Researcher: The target is the major allergen from Styela, possibly a single domain of it: MAFAGTYVLTGRVNYEKFAEASGATPEQIAKGKDVKPKTEITVNGDTYTVKRIFPNQTTTNTFTLGVPTELTLVEGKKAKATVTLEGGKLITQNENSKSVTELSGSELKETITFKGETMSRTSTRA

The starting binder is a nanobody: QVQLQESGGGSVQAGGSLRLSCVASGSDFSIGQVDWYRQAPGKQRELVAGIIYSGSTKYGDFVKGRFTISRDNAKNTVYLQMDSLKPEDTAVYYCAAFEYDESPGIVSYWGHGTQVTVSS

A model of the two together, with the target as the first chain:
């Protein structure tokens, strides 16, 4: 499947401004610049499993396209989201933000918008 | 877990003042970005004011300088000073806090609301 694979974060665009607007403190922004999580995606039909691997913890979420799902984030935090596939891109919609995930060659690009600010993250297939 | 509690609501005559408080508790979490929203019966919820960690603020157009949002980071508290209150300010006021998450995502926390009633 197109999105299936292992990816390592290689870059961000507009990270500091987005993080500040979305509630990050200066200390959190400084620490976040150095975080390079791995992302492992497994696909079975319309069901996706996304594992995010951080230095001190791992999150794993399984969702089915079009089905509202409660996602588990870092530190056990929760966020409700619905993921759809539109034009070959994964659209993640939750109450506060919208994300678009697309694959171009070996690069996974994740774009998130909150309160009019947009950040993107690029990860390279490992 | 972060929990939000609003206080300071009540009844006041037009032209009066109220100060709302939004206190975050339940962890050592520092409040980053906080909004106040209001919702009157039969209307959509609307932004009143927002403040980010550094102190920069935004206000809804209807505020017209009558309200001031501020924060006390040592107390994990955000305040909304409401002056020159009008009957049309009558609503339930909610605070919402936001936390950036590297997953990536925005986690939101909401209070239960406090009633503000402004009589002529």
């Amino acid at each position: 499947m197109a999105f299936a694979g292992t990816y390592v974060l290689t870059g961000r665009v507009n990270y500091e401004k987005f993080a500040e607007a979305s509630g990050a403190t200066p200390e959190q922004i400084a620490k976040g610049k150095d975080v390079k999580p791995k992302t492992e995606i497994t696909v079975n039909g319309d069901t996706y499993t996304v594992k995010r691997i951080f230095p001190n913890q791992t999150t794993t979420n399984t969702f089915t396209l079009g089905v509202p799902t409660e996602l588990t984030l870092v530190e056990g935090k929760k966020a409700k989201a619905t993921v759809t596939l539109e034009g070959g891109k994964l659209i993640t919609q939750n109450e506060n933000s919208k994300s678009v995930t697309e694959l171009s060659g070996s690069e996974l690009k994740e774009t998130i918008t909150f309160k009019g600010e947009t950040m993107s993250r690029t990860s390279t297939r490992a | 877990q972060v929990q939000l509690q609003e206080s300071g609501g009540g009844s006041v005559q037009a032209g009066g003042s109220l100060r709302l408080s939004c206190v975050a508790s339940g962890s050592d979490f520092s409040i980053g970005q906080v909004d106040w929203y209001r919702q009157a019966p039969g209307k959509q919820r609307e932004l009143v004011a927002g403040i980010i960690y550094s102190g920069s603020t935004k206000y809804g157009d209807f505020v017209k300088g009558r309200f001031t949002i501020s924060r006390d980071n040592a107390k994990n508290t955000v305040y909304l000073q409401m002056d020159s209150l009008k009957p049309e300010d009558t609503a339930v006021y909610y605070c919402a806090a936001f936390e950036y998450d590297e997953s990536p995502g925005i986690v939101s926390y909401w209070g239960h609301g406090t009633q503000v009633t402004v009589s002529s």

Where does it sit?

Modeller: Numbering sequentially along each chain, CDR3 lies between the target's helical Phe18 and strands bearing Phe54, Leu73, Lys77 and Phe114. CDR2 meets target Glu20, Thr25 and Pro26, and CDR1 reaches target Lys115. All structures and outcomes here are computed, not measured. Mutations are always in the binder, and the starting design is the current lead until something beats it.

Researcher: What's I106T, in CDR3, likely to do to binding?

Modeller: Likely diminish it greatly. Ile106 nestles against target Phe18, Asn96, Ser97 and Phe114, while the mutant has no reliable placement. A hydroxyl probably sits badly among those aromatic rings.

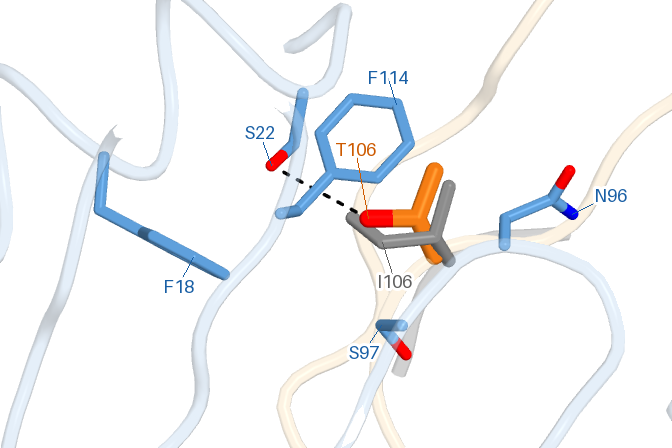
I106T near target Phe18, Asn96 and Phe114, with the old side chain gray, the new one orange and target residues blue. Throughout, dashed lines are the polar contacts of just the one model drawn; the text goes by what most predictions agree on, which may be fewer bonds.

Researcher: If we swap in F98Y, also in CDR3, does the binder hold on differently?

Modeller: Yes, its predicted hold is far weaker. Phe98 rests against target Asn96, Phe114 and Lys115. The tyrosine mutant can't be placed with confidence, perhaps because the added hydroxyl finds no room or partner.

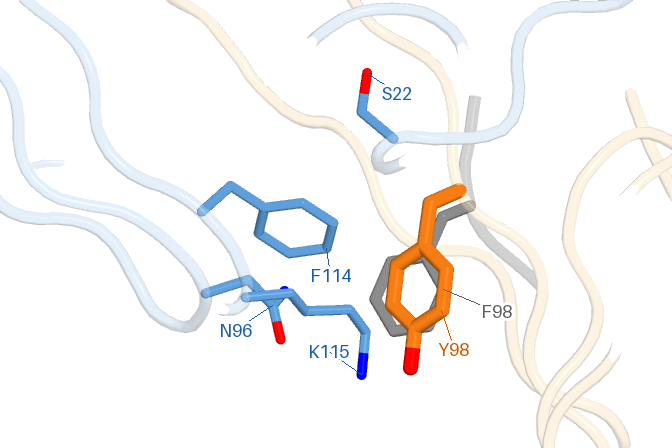
F98Y beside target Asn96, Phe114 and Lys115.

Researcher: Would you keep E99Q, next along the loop, or drop it?

Modeller: Drop it; predicted binding suffers badly. Glu99's salt bridge to target Lys77 becomes a hydrogen bond, and binder Asp101 loses its bridge to that lysine too. Losing both charge pairs may outweigh the new contacts from binder Gln33 and Val107.

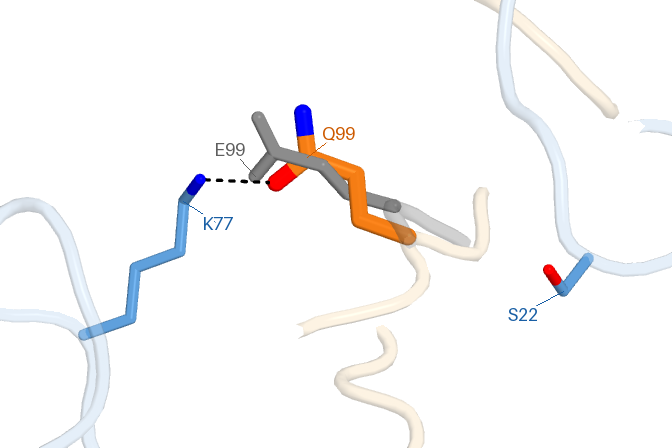
E99Q with target Ser22 and Lys77.

Researcher: Is S103D, in CDR3, likely to make the binder stickier?

Modeller: No, likely less sticky. Ser103 touches target Leu73, whereas aspartate meets target Phe54 and forms a salt bridge with Arg52. But binder Asp101 slips off target Val74, and binder Ile106 off Asn96, so the bridge may come at the expense of the loop's fit.

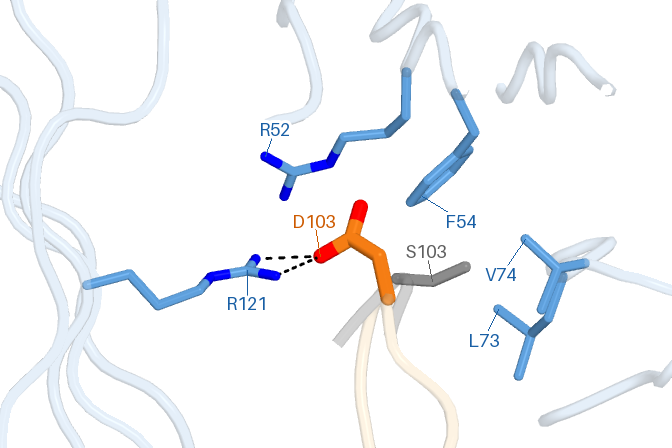
S103D among target Arg52, Phe54 and Leu73.

Researcher: With G32L in CDR1, would you call the binder stronger or weaker?

Modeller: Much weaker, by prediction. The binder's Gly32 only grazes target Gly23, and no dependable binding arrangement emerges with leucine. The spot may lack room, or the loop may need glycine's flexibility.

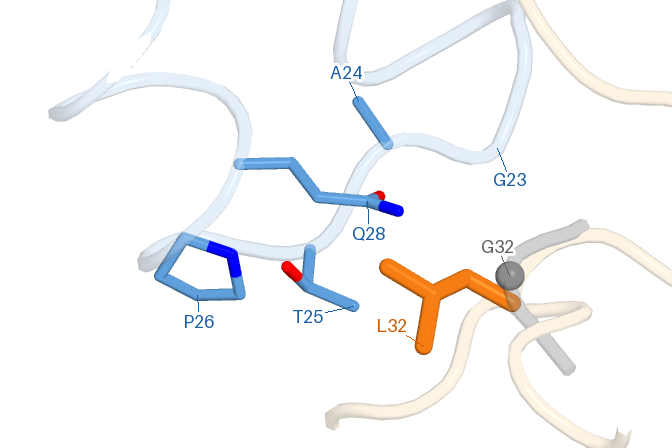
G32L near target Gly23, Ala24 and Thr25.

Researcher: What's F98L likely to do?

Modeller: Likely diminish binding sharply. The mutant's position on the target is uncertain. Since both leucine and tyrosine fare badly, the patch at target Asn96, Phe114 and Lys115 seems to favor phenylalanine's particular size and flat, nonpolar ring.

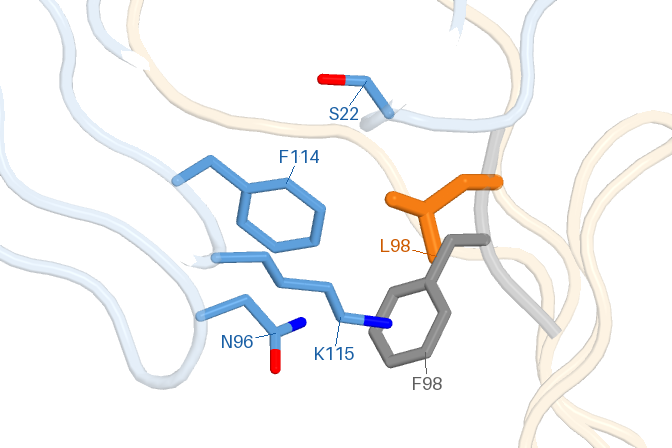
F98L beside target Asn96, Phe114 and Lys115.

Researcher: If we swap in Q33R/E102L, in CDR1 and CDR3, does the hold change?

Modeller: Yes, it's predicted to hold better, and this becomes the current lead. Gln33 only skims the surface. Arg33 hydrogen-bonds to the backbone of target Ala21 and lies against Phe114 and Lys115, despite sharing the lysine's charge. Leu102 gives up glutamate's salt bridge to target Arg12, keeps the Phe54 contact and the backbone bond to Arg121, and adds target Gly32. Binder Tyr100 also reaches target Ala19, and binder Asp101 settles against Lys77. Closer packing may explain the gain, but neither mutation can be credited alone.

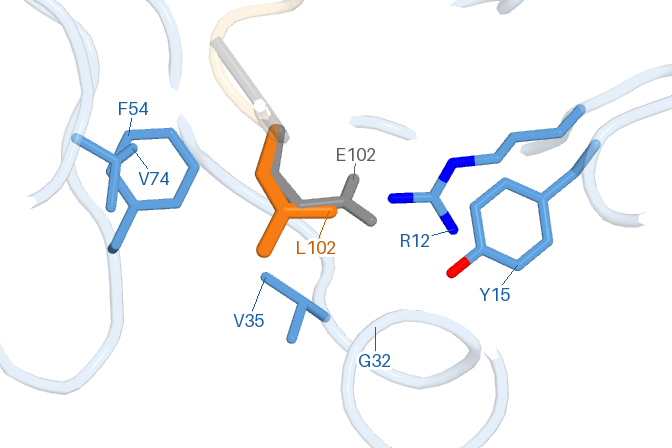
E102L among target Arg12, Gly32 and Phe54.

Researcher: Would you keep or drop D35Q/S108D, again in CDR1 and CDR3?

Modeller: Drop it; predicted binding falls steeply. Asp35 forms a salt bridge with target Lys115, and Ser108 hydrogen-bonds to target Asn96. The mutant has no trustworthy placement, and disturbing either link could be responsible.

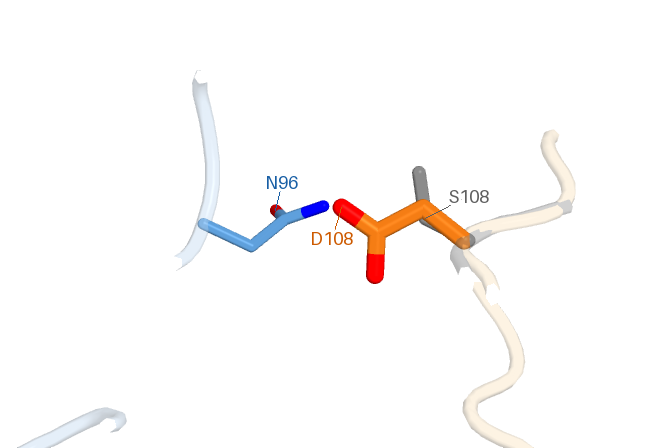
S108D near target Asn96, with the mutant laid onto the earlier design's pose.

Researcher: Is E99Q likely to make the current lead stickier?

Modeller: Yes, likely stickier, so it joins the lead. Gln99 lies against target Lys77 in place of the salt bridge. Binder Tyr100 gains target Ala24, though binder Ser54 loses its hydrogen bond to target Glu20. This time Asp101 keeps its bridge to Lys77, which may be why the same mutation fares differently alongside Q33R/E102L.

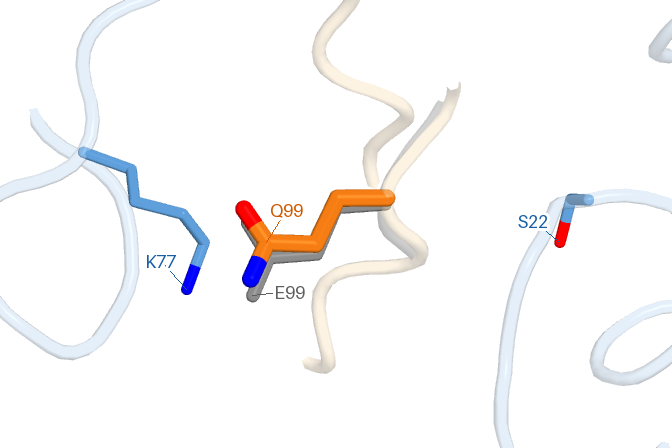
E99Q with target Ser22 and Lys77.

Researcher: Would Y100V, in CDR3, give a stronger or weaker binder?

Modeller: A far weaker one, as modelled. Tyr100 now spreads across target Tyr15, Phe18, Ala19, Ser22 and Ala24, with a backbone-to-backbone hydrogen bond to Ser22. Valine retains only side contacts with Phe18 and Ser22, and binder Asp101 loses its Lys77 bridge. Valine seems too short to anchor the loop.

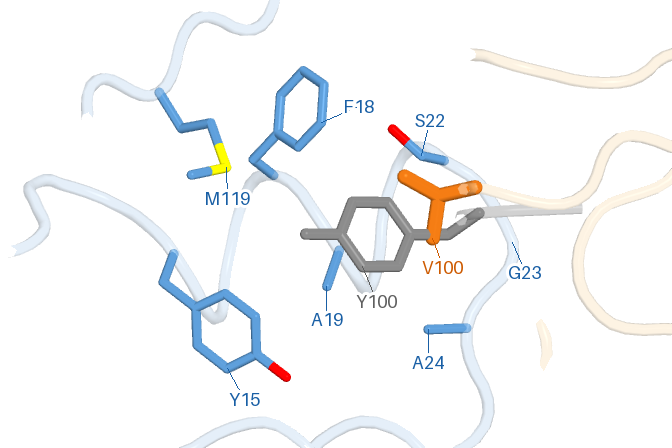
Y100V against target Tyr15, Phe18, Ser22 and Ala24.

Researcher: What's L102M likely to do?

Modeller: Likely diminish binding. Methionine trades leucine's contact with target Gly32 for Val35 and Phe54, keeping the backbone bond to Arg121. Binder Ser103 loses its own bond to Arg121, so the longer side chain may be displacing its neighbour.

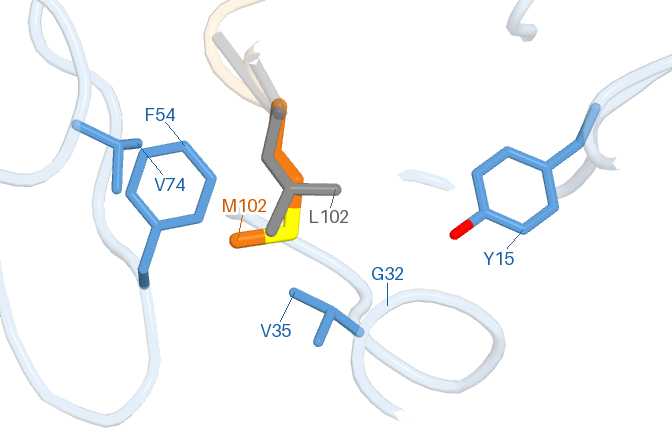
L102M among target Gly32, Val35 and Phe54.

Researcher: If we swap in P104T, further along CDR3, is the hold different?

Modeller: Yes, it's expected to loosen. Pro104 sits against target Ile112 and Arg121, which threonine merely brushes, and binder Ser103 leaves target Leu73. Proline's ring probably supplies both packing and a fixed bend.

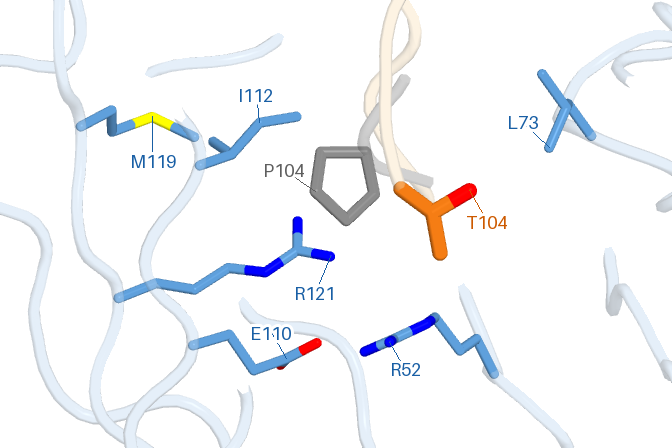
P104T near target Leu73, Ile112 and Arg121.

Researcher: Keep or drop Y100L?

Modeller: Drop it; predicted binding suffers. Leucine preserves contact with target Phe18, Ala19 and Ser22, including the backbone bond, but misses Tyr15 and Ala24. Binder Leu102 also leaves target Gly32. Leucine apparently covers more than valine, yet less than tyrosine.

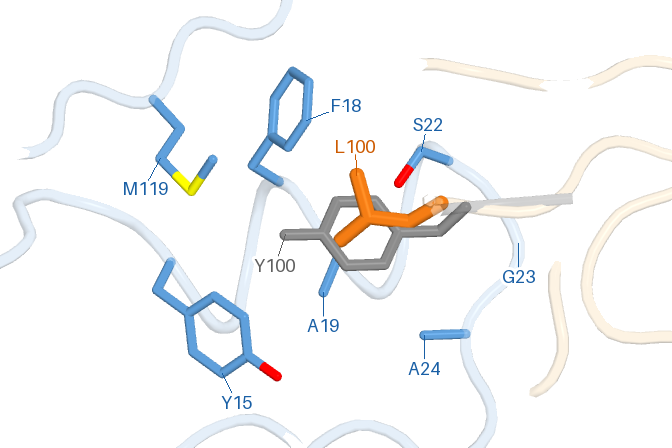
Y100L against target Tyr15, Phe18, Ala19 and Ser22.

Researcher: Is Y100M likely to be stickier than the current lead?

Modeller: No, likely less sticky. Methionine keeps most of tyrosine's contacts and adds target Met119, but misses Ala24, while binder Ser103 loses its backbone bonds to target Arg52 and Arg121. Reach alone seems a poor substitute for a broad, rigid ring.

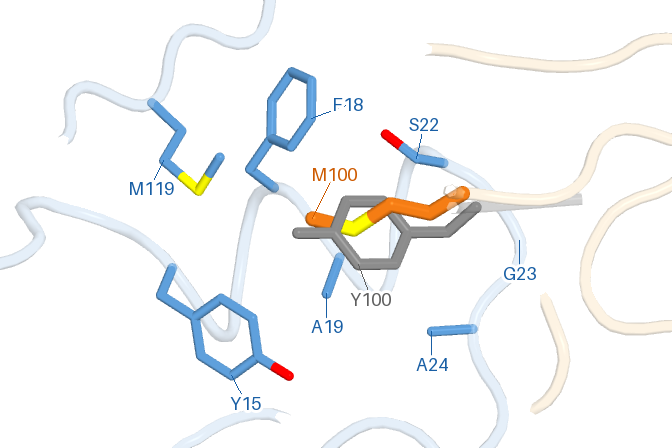
Y100M among target Tyr15, Phe18, Ala24 and Met119.

Researcher: Would Y53Q, in CDR2, make it stronger or weaker?

Modeller: Much weaker in the prediction. Tyr53 covers target Thr25 and Pro26, whereas glutamine touches only Thr25, and binder Gln99 leaves target Lys77. Aromatic rings pack well against proline, which may be what is missed. Binder Ser54 regains its bond to target Glu20, as in several other weaker mutants, so that bond is no sign of improvement.

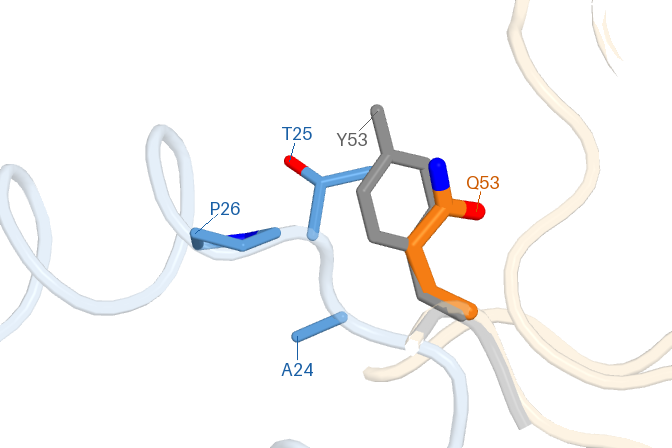
Y53Q beside target Thr25 and Pro26.

Researcher: What's R33M/S108D likely to do?

Modeller: Likely diminish binding greatly. Met33 still touches target Lys115 and avoids the charge repulsion, but loses arginine's bond to Ala21. Asp108 gives up serine's bond to target Asn96 and sits near the similarly charged Glu95. Binder Ile106 also loses target Ser22 and Asn96. Both pairs containing S108D fare badly, which casts suspicion on it without isolating it.

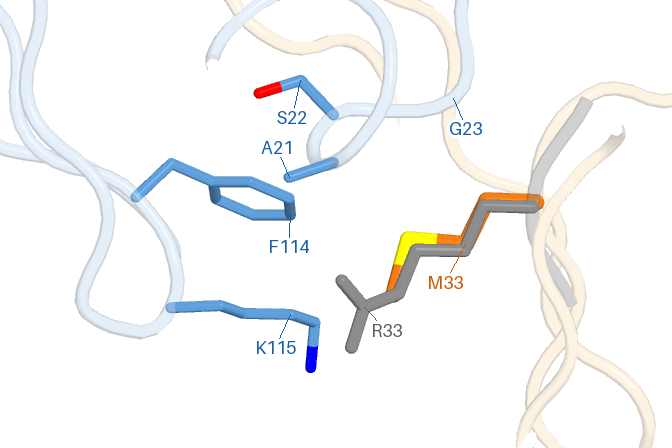
R33M near target Ala21, Phe114 and Lys115.

Researcher: If we swap in D101Y, in CDR3, does it hold differently?

Modeller: Yes, it's predicted to lose hold. Tyrosine still lies against target Leu73, Val74 and Lys77, but lacks aspartate's salt bridge to Lys77 and hydrogen bond to the Val74 backbone. Binder Tyr100 also loses target Tyr15 and Ala24. Bulk apparently can't replace those polar links.

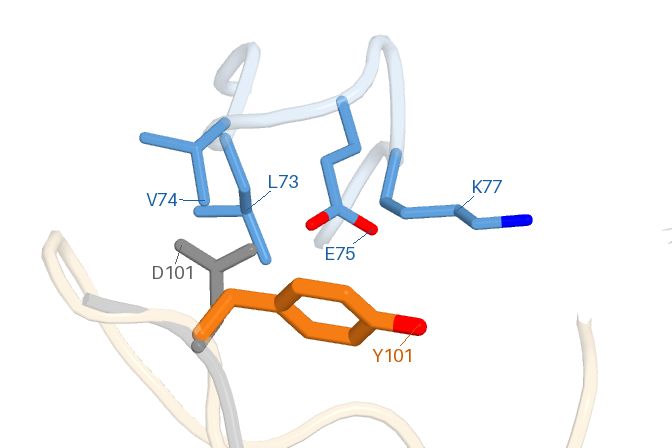
D101Y beside target Leu73, Val74 and Lys77.

Researcher: Would you keep I106V or drop it?

Modeller: Keep it; predicted binding improves, and it joins the lead. Valine loses target Ile112 but retains Phe18, Ser22, Asn96, Phe114 and the backbone bond to Asn96. Binder Pro104 gains target Met119, and binder Arg33 no longer presses against the like-charged Lys115. A smaller nonpolar group may let the loops settle. Threonine has a similar shape, so polarity probably explains its earlier result, though that was in the starting design.

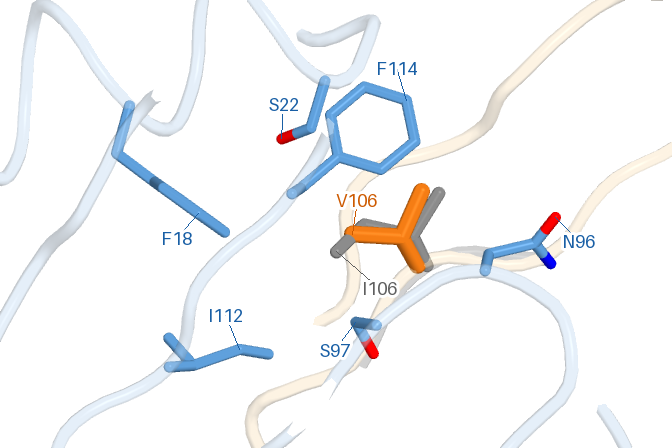
I106V among target Phe18, Asn96, Ile112 and Phe114.

Researcher: Which design comes out best overall?

Modeller: The one carrying Q33R/E99Q/E102L/I106V, with a confidently modelled interface and much better predicted binding than the start: QVQLQESGGGSVQAGGSLRLSCVASGSDFSIGRVDWYRQAPGKQRELVAGIIYSGSTKYGDFVKGRFTISRDNAKNTVYLQMDSLKPEDTAVYYCAAFQYDLSPGVVSYWGHGTQVTVSS

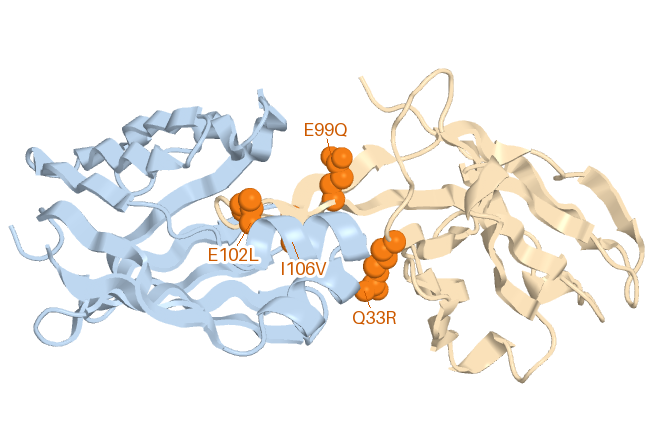
The whole final complex, with the target pale blue, the binder pale orange and side chains that differ from the start as orange spheres.

Researcher: So what does this target want from a binder?

Modeller: The predictions favor aromatic rings at three binder positions: Phe98 against target Phe114 and Lys115, Tyr100 along the helix around Phe18, and Tyr53 over Pro26. Position 106 suits a small nonpolar side chain between target Phe18 and Phe114. Binder Asp101 supplies the negative charge for target Lys77, and a neutral Gln99 is favored where that bridge survives. Binder Arg33 and Leu102 help as a pair. Ser103 and Pro104 seat the loop by target Arg121, and Ser108 bonds to target Asn96.

The predictions argue against replacing those rings, enlarging binder Gly32, putting threonine at 104 or 106, methionine at 102 or aspartate at 103, and possibly aspartate at 108 near target Glu95. They favor preserving the whole loop's fit over gaining a contact that dislodges its neighbours.